Target, phosphocarrier protein HPr from Mycoplasmatota (possibly one domain of it): MKQHRFVISSKEGLHARPAAKLSQLASTYQDRIDIIYEDCQMTLKSIIGVMSLGIPEGAEFYIQVEGRNEDEMISRVQNLLLEEGLIE
Starting nanobody (VHH), numbered sequentially along the chain: QVQLQESGGGLVQAGGSLRLSCAASGSLPSDAIMGWYRQAPGKEREQVAGIRGDGRTVYADSVKGRFTISRDNDTVYLQMNSLKPEDTAVYYCAALEIYRPGGYDYNEYWGQGTQVTVSS

Co-folded model of the target and the binder:
């Protein structure tokens, strides 16, 4: 199990376009991958779940991976967040 | 198993109001996440509003102050006031059940959509 902390730097927060890309990426992972924000932990694979969190600018959240190739999956998530301008 | 059915869509003039309803054909747990999404022609589907099992809500910036999401058991509503032509889209109801944290035991449900057309 690996957990990685991220902080949103985008003024729009974790909004629909990057959230859709993130959930699409998460859905390619065969094992468990979650998003954790405040007191909520839910699957990263569902855009319904991700969007329900309403993660704003400056907020911290965690991605938790439990399964195969955990480090690679964390790296892919981080790269996507960088490409979408959500983190620095 | 669970099927979501939207109602309340239609043609309305700018400045008008509509109330969308979405009923589940089966029972959803009280902690299910529900929401409304919309898709205009040629655009990606976007979240309009969401409501979590604990009652916390989220709204797209473009609809804040105009739209209100609410839930009564297995029915979710979207009250849409001060409608603009840019609100024209197919509106979809969505629900997420999570049986265990971390996503292997979850179900997503989507309605077939209801058309909302706002004319000037």
């Amino acid at each position: 199990m690996k957990q990685h902390r991220f902080v949103i730097s985008s003024k729009e927060g974790l909004h629909a376009r990057p959230a859709a890309k993130l959930s699409q990426l998460a859905s390619t992972y065969q094992d468990r991958i979650d998003i954790i924000y405040e007191d909520c932990q839910m699957t990263l694979k569902s855009i319904i779940g991700v969007m329900s969190l309403g993660i704003p600018e400056g907020a911290e959240f965690y991605i938790q991976v439990e399964g195969r190739n955990e480090d690679e999956m964390i790296s892919r998530v981080q790269n996507l967040l960088l490409e979408e301008g959500l983190i620095e | 198993q669970v099927q979501l059915q939207e109602s309340g869509g239609g043609l309305v003039q700018a400045g008008g109001s509509l109330r969308l309803s979405c009923a589940a054909s089966g029972s959803l747990p009280s902690d299910a996440i529900m929401g409304w999404y919309r898709q205009a022609p040629g655009k990606e589907r976007e979240q309009v509003a969401g409501i979590r099992g604990d009652g916390r809500t989220v709204y797209a910036d473009s609809v804040k102050g105009r739209f209100t999401i609410s839930r009564d058991n297995d029915t979710v509503y979207l009250q849409m006031n001060s409608l603009k032509p840019e609100d024209t889209a197919v509106y979809y109801c969505a629900a997420l059940e999570i049986y265990r944290p971390g996503g292997y035991d979850y179900n997503e449900y989507w309605g077939q959509g209801t058309q909302v057309t706002v004319s000037s």

All structures and binding effects described here were computed; none was measured.

### Leu96 to Ile

The starting nanobody was the first current lead. In its CDR3, Leu96 lay against Ser46 and Ile48 of the target, and the first variant replaced it with isoleucine. The substitution was computed to be strongly unfavorable, and the lead was kept. The model no longer placed the binder dependably, so no new contacts can be read. Isoleucine is as greasy as leucine but branches closer to the backbone, so shape rather than polarity may have been the problem.

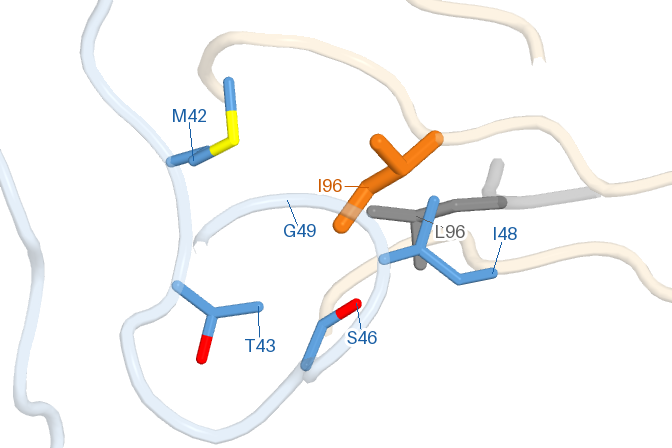
Leu96 to Ile in close-up, with the old side chain gray, the new one orange and the target's Met42, Thr43, Ser46, Ile48 and Gly49 blue. The close-ups each come from a single predicted structure, whose polar contacts are dashed; the text follows the consensus of the predictions, so the two can differ.

### Ala95 to Ile with Tyr104 to Asp

Two CDR3 substitutions were made together. Ala95 had only grazed the target's Ile48, while Tyr104 rested against the target's Arg32. The pair was computed to be strongly unfavorable, and neither change was carried forward. Again the predicted placement was too uncertain to show what the new residues touched. The much bulkier side chain at 95 may have crowded the interface, but the two effects cannot be separated.

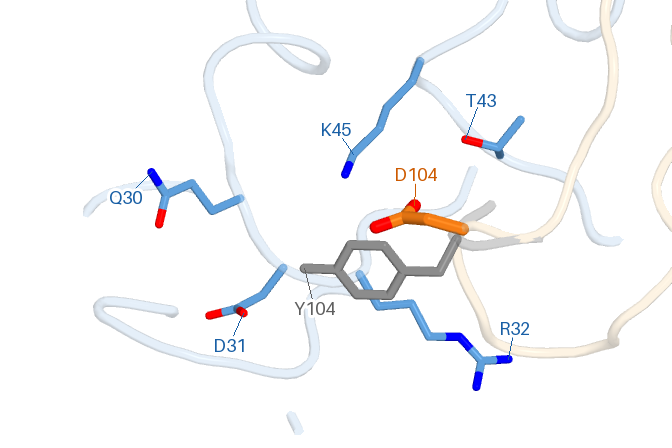
Tyr104 to Asp, with the variant laid onto the earlier design's pose, near the target's Gln30, Asp31, Arg32, Thr43 and Lys45.

### Ile33 to Val

Ile33, in CDR1, touched the target's Met42 and Ser52. Its replacement by valine, a slightly smaller greasy residue, was computed to be favorable, and the variant became the current lead. Val33 kept Met42 but gave up Ser52. Elsewhere, the side chain of the binder's Arg52 gained a hydrogen bond to the backbone of the target's Ser52, while Ile98 lost its firm contact with Met42. The smaller side chain may have left room for Arg52 to settle.

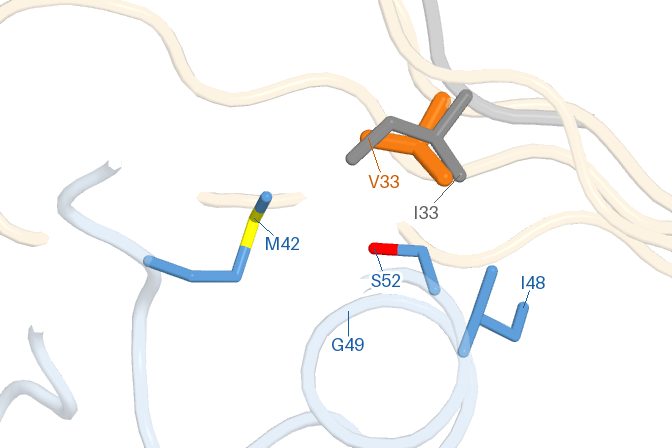
Ile33 to Val beside the target's Met42, Ile48, Gly49 and Ser52.

### Arg52 to Tyr

Arg52, in CDR2, now hydrogen-bonded to the backbone of the target's Ser52 and lay against Ser52 and Leu53. Tyrosine in its place was computed to be unfavorable, so the lead stood. Tyr52 kept the hydrogen bond and the Ser52 contact but not Leu53. The binder's Gln47 also lost its hydrogen bond to the backbone of the target's Met51, and Val58 its contact with Ser52. The rigid aromatic ring may have been a poorer fit than arginine's long, flexible chain.

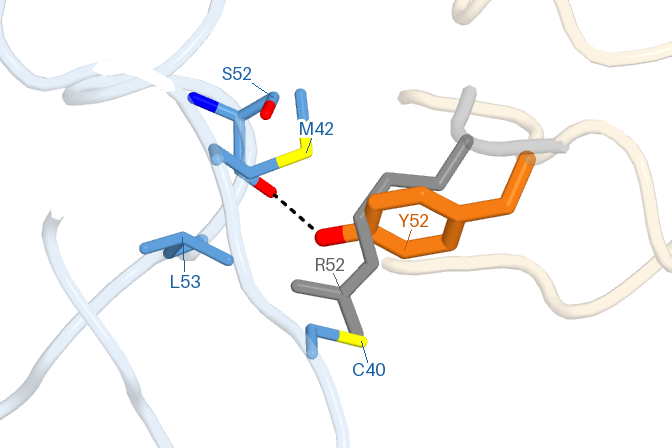
Arg52 to Tyr beside the target's Cys40, Met42, Ser52 and Leu53.

### Glu108 to Asp

Glu108, in CDR3, hydrogen-bonded to the target's Ser46 and rested against Ser46 and Ile48. Shortening it to aspartate, with the same charge, was computed to be favorable, and Asp108 was carried forward. The hydrogen bond to Ser46 and the contact with Ile48 both remained, although the broader contact with Ser46 did not. The shorter acid may simply have fitted better while still offering a polar partner to the serine.

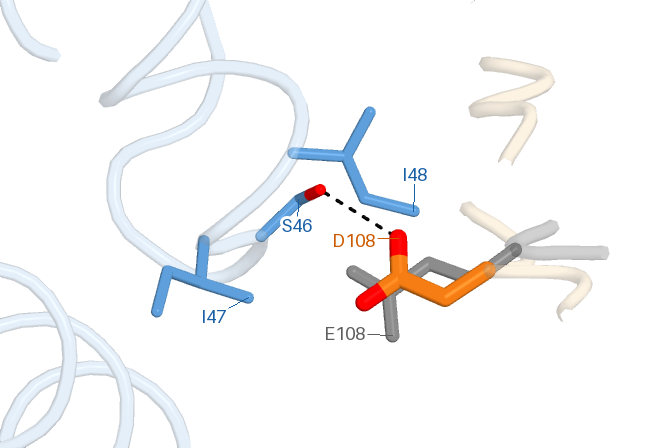
Glu108 to Asp beside the target's Ser46, Ile47 and Ile48.

### Val58 to Leu with Ala95 to Gly

This variant enlarged Val58 in CDR2, which touched the target's Ser52, and trimmed Ala95 in CDR3, which only skimmed Ile48. Together the substitutions were computed to be unfavorable, and the lead did not change. Both new residues kept their predecessors' contacts, but the hydrogen bonds from Gln47 to the backbone of Met51 and from Arg52 to the backbone of Ser52 disappeared. The longer leucine may have disturbed these neighbors, though the glycine, which loosens the backbone, could equally have contributed.

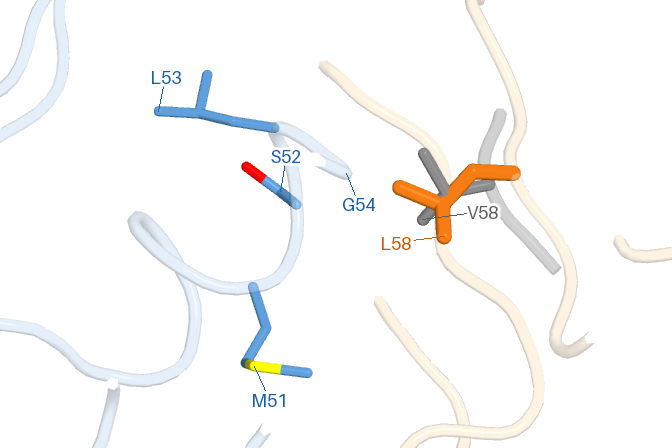
Val58 to Leu beside the target's Met51, Ser52, Leu53 and Gly54.

### Ile98 to Leu with Tyr106 to Leu

Both substitutions fell in CDR3. Ile98 was barely in reach of the target's Met42, whereas Tyr106 spread across Thr43, Lys45 and Ser46. The double variant was computed to be unfavorable and was set aside. Leu98 did gain a contact with Met42, but Leu106 kept only Thr43. Losing tyrosine's broad aromatic surface is a plausible cause, although the pair was not tested separately.

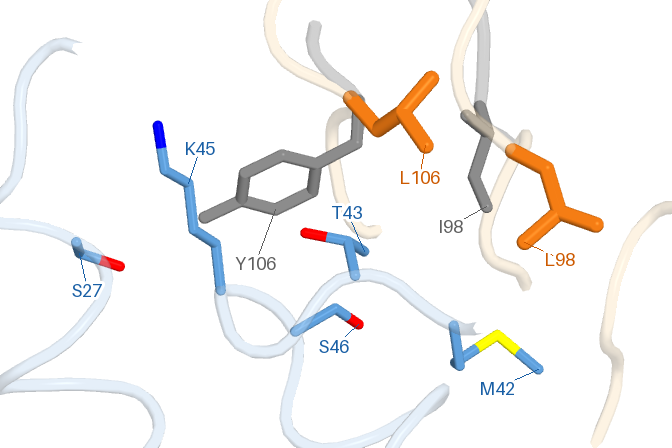
Tyr106 to Leu and Ile98 to Leu near the target's Ser27, Met42, Thr43, Lys45 and Ser46.

### Arg52 to Leu

Arg52 was substituted again, this time with leucine; in the current lead it still bonded to the backbone of the target's Ser52 and touched Ser52 and Leu53. The change was computed to be unfavorable, leaving the lead in place. Leu52 touched Ser52 alone and could not form the side-chain hydrogen bond. Gln47 lost its bond to the backbone of Met51, while the binder's Tyr37 gained a contact with Met51. A shorter, uncharged side chain probably could not replace arginine's combination of reach and polarity.

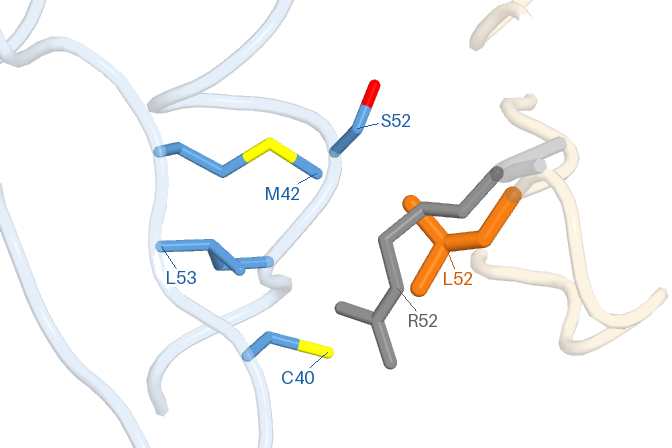
Arg52 to Leu beside the target's Cys40, Met42, Ser52 and Leu53.

### Met34 to Phe with Tyr99 to Pro and Tyr104 to Ser

Three substitutions were combined. Met34, in CDR1, and Tyr99, in CDR3, had no steady contact with the target; Tyr104 lay against the target's Arg32. The combination was computed to be favorable, and all three changes entered the current lead. Phe34 still made no steady contact, Pro99 reached Thr43, and Ser104 touched Asp31 and Arg32. In exchange, Arg56 lost its salt bridge with Glu38, and Tyr106 its contact with Thr43. The small, polar serine may suit this charged stretch, but the gain cannot be assigned to any one change.

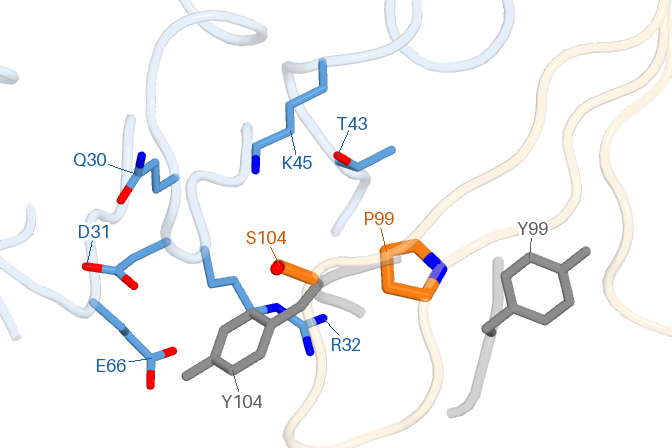
Tyr104 to Ser and Tyr99 to Pro near the target's Gln30, Asp31, Arg32, Thr43, Lys45 and Glu66.

### Leu96 to Gln with Arg100 to Gln and Tyr106 to Gln

Three CDR3 residues became glutamine. In the current lead, Leu96 touched the target's Thr43, Ser46 and Ile48; Arg100 hydrogen-bonded to Arg32 through its own backbone; and Tyr106 bonded to Ser27 and to the backbone of Lys45 while lying against Lys45 and Ser46. The triple variant was computed to be strongly unfavorable, and none of it was kept. Gln96 held Ser46 and Ile48, Gln100 made no steady contact, and Gln106 only skimmed Ser27 and Lys45. Arg56 regained its salt bridge with Glu38, but this evidently did not compensate. The loss of greasy and aromatic surface may explain the result, without showing which change mattered most.

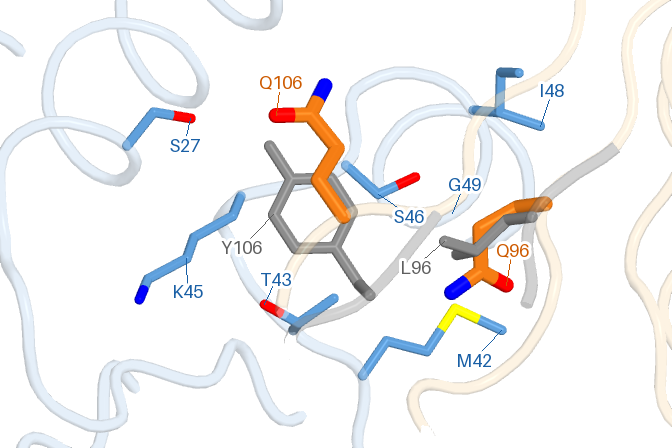
Leu96 to Gln and Tyr106 to Gln near the target's Ser27, Met42, Thr43, Lys45, Ser46, Ile48 and Gly49.

### Val58 to Ser with Ala95 to Gly and Asp108 to Ser

Here Val58 touched the target's Ser52, Ala95 grazed Ile48, and Asp108 hydrogen-bonded to Ser46 and lay against Ile48. Replacing them with serine, glycine and serine was computed to be strongly unfavorable, and the lead was retained. No trustworthy placement emerged, so the new contacts are unknown. The variant removed both a greasy side chain and a negative charge, either of which may have mattered.

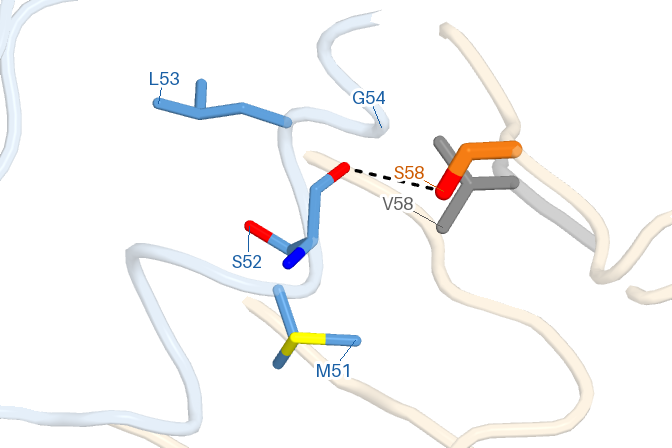
Val58 to Ser beside the target's Met51, Ser52, Leu53 and Gly54.

### Leu96 to Gln

This variant made the glutamine substitution at 96 alone, replacing a leucine that touched the target's Thr43, Ser46 and Ile48. By itself it was computed to be strongly unfavorable, and Leu96 stayed. Gln96 gained a hydrogen bond to Ser46 and still touched Ser46 and Ile48, but lost Thr43; Tyr106 also lost its bond to Ser27. The new hydrogen bond apparently did not repay the cost of placing a polar side chain against greasy Ile48.

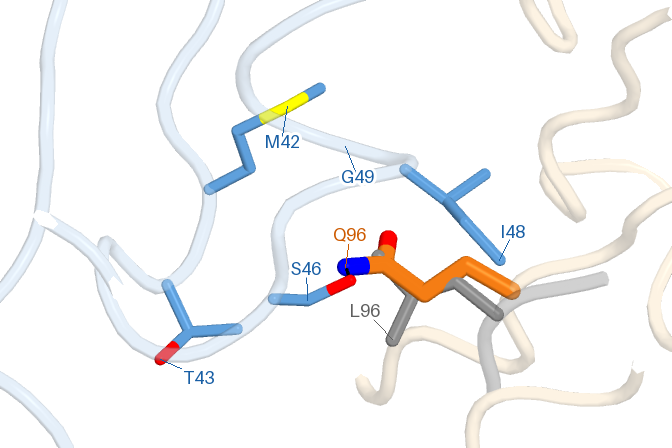
Leu96 to Gln beside the target's Met42, Thr43, Ser46, Ile48 and Gly49.

### Tyr106 to Trp

Tyr106 bonded to the target's Ser27 and to the backbone of Lys45, and lay against Lys45 and Ser46. Tryptophan, larger but still aromatic, was computed to be unfavorable here, and the lead was unchanged. Trp106 touched Thr43, Lys45 and Ser46 but made neither hydrogen bond. Its extra bulk may have been hard to accommodate.

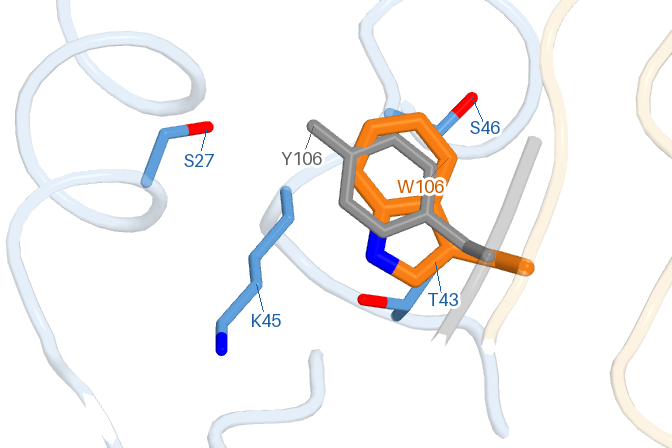
Tyr106 to Trp beside the target's Ser27, Thr43, Lys45 and Ser46.

### Gly103 to His with Tyr106 to Pro

Two CDR3 positions changed together. Gly103 hydrogen-bonded to the target's Arg32 through its backbone, and Tyr106 held the contacts just described for the lead. The pair was computed to be favorable, and both substitutions were carried forward. His103 preserved the backbone bond. Pro106 gave up both of tyrosine's hydrogen bonds and touched Thr43 and Lys45, while the neighboring Asp105 gained a salt bridge with Lys45. Proline's stiffness may have helped hold the loop in a suitable shape, though histidine's share is unknown.

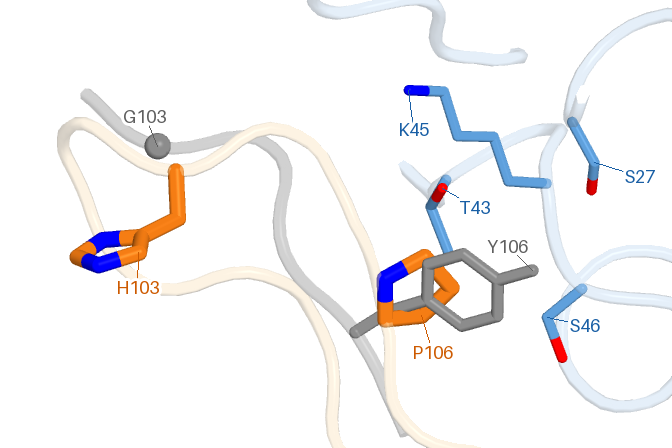
Tyr106 to Pro and Gly103 to His near the target's Ser27, Thr43, Lys45 and Ser46.

### Pro99 to Arg

Pro99, in CDR3, rested against the target's Thr43. Arginine at this position was computed to be unfavorable, and proline remained. Arg99 found no steady contact. Leu96 also lost Thr43, His103 its backbone bond to Arg32, and Ser104 its hydrogen bond to the backbone of Gln30; Tyr37 gained Met51. Swapping a compact, rigid residue for a long, charged one may have unsettled the loop.

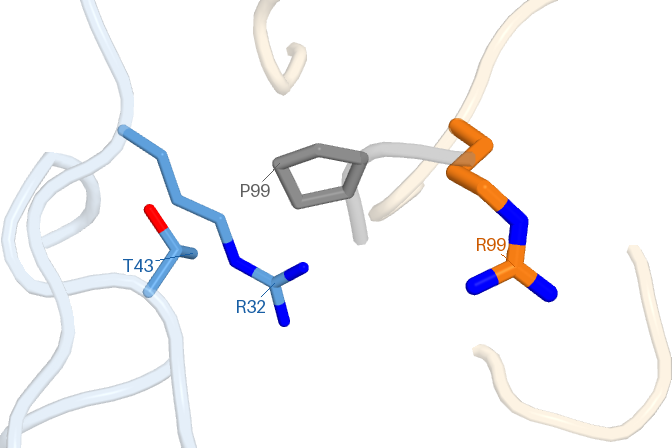
Pro99 to Arg near the target's Arg32 and Thr43.

### His103 to Leu

His103 met the target's Arg32 through a backbone hydrogen bond. Changing it to leucine was computed to be neither favorable nor unfavorable, and the lead kept its histidine. Leu103 made the same backbone bond, which suggests that the side chain itself matters little here.

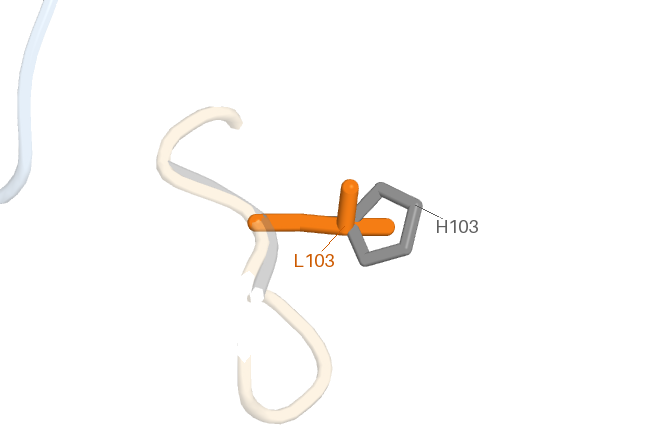
His103 to Leu, where no target residue lies close enough to be drawn.

### The final design

The best design overall was the variant carrying His103 and Pro106, together with the earlier Val33, Phe34, Pro99, Ser104 and Asp108. Relative to the starting nanobody, it was computed to be strongly favorable.

Final nanobody: QVQLQESGGGLVQAGGSLRLSCAASGSLPSDAVFGWYRQAPGKEREQVAGIRGDGRTVYADSVKGRFTISRDNDTVYLQMNSLKPEDTAVYYCAALEIPRPGHSDPNDYWGQGTQVTVSS

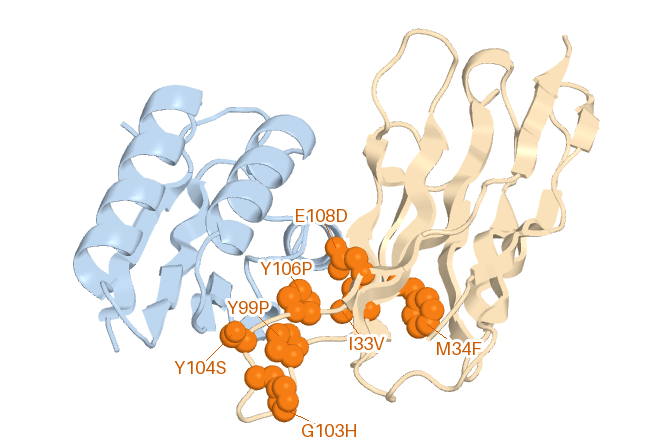
The whole final complex, with the target pale blue, the binder pale orange and the side chains that differ from the start shown as orange spheres.

### What this target wants from a binder

The predictions favor a greasy center flanked by polar anchors. Leucine at 96, against the target's Thr43, Ser46 and Ile48, is the clearest requirement: both isoleucine and glutamine were strongly unfavorable on their own. At 33, the smaller valine was preferred to isoleucine beside Met42.

Arginine suits position 52, where it reaches Ser52 and Leu53; neither tyrosine nor leucine replaced it. At 108, a short acid facing Ser46 was preferred to a longer one. Serine there appeared only in a strongly unfavorable combination, so its own effect is unknown.

In the rest of CDR3, proline at 99 was preferred to arginine. Proline at 106 and serine at 104 arrived in favorable combinations, so their separate value is less certain. Tryptophan at 106 is best avoided, while position 103 tolerates histidine or leucine.

Valine at 58 and alanine at 95 are sensible to keep, since every variant that altered them was unfavorable, though always alongside other changes. Above all, the predictions advise against trading the greasy contact at Ile48 for a polar one, even when a new hydrogen bond appears in return.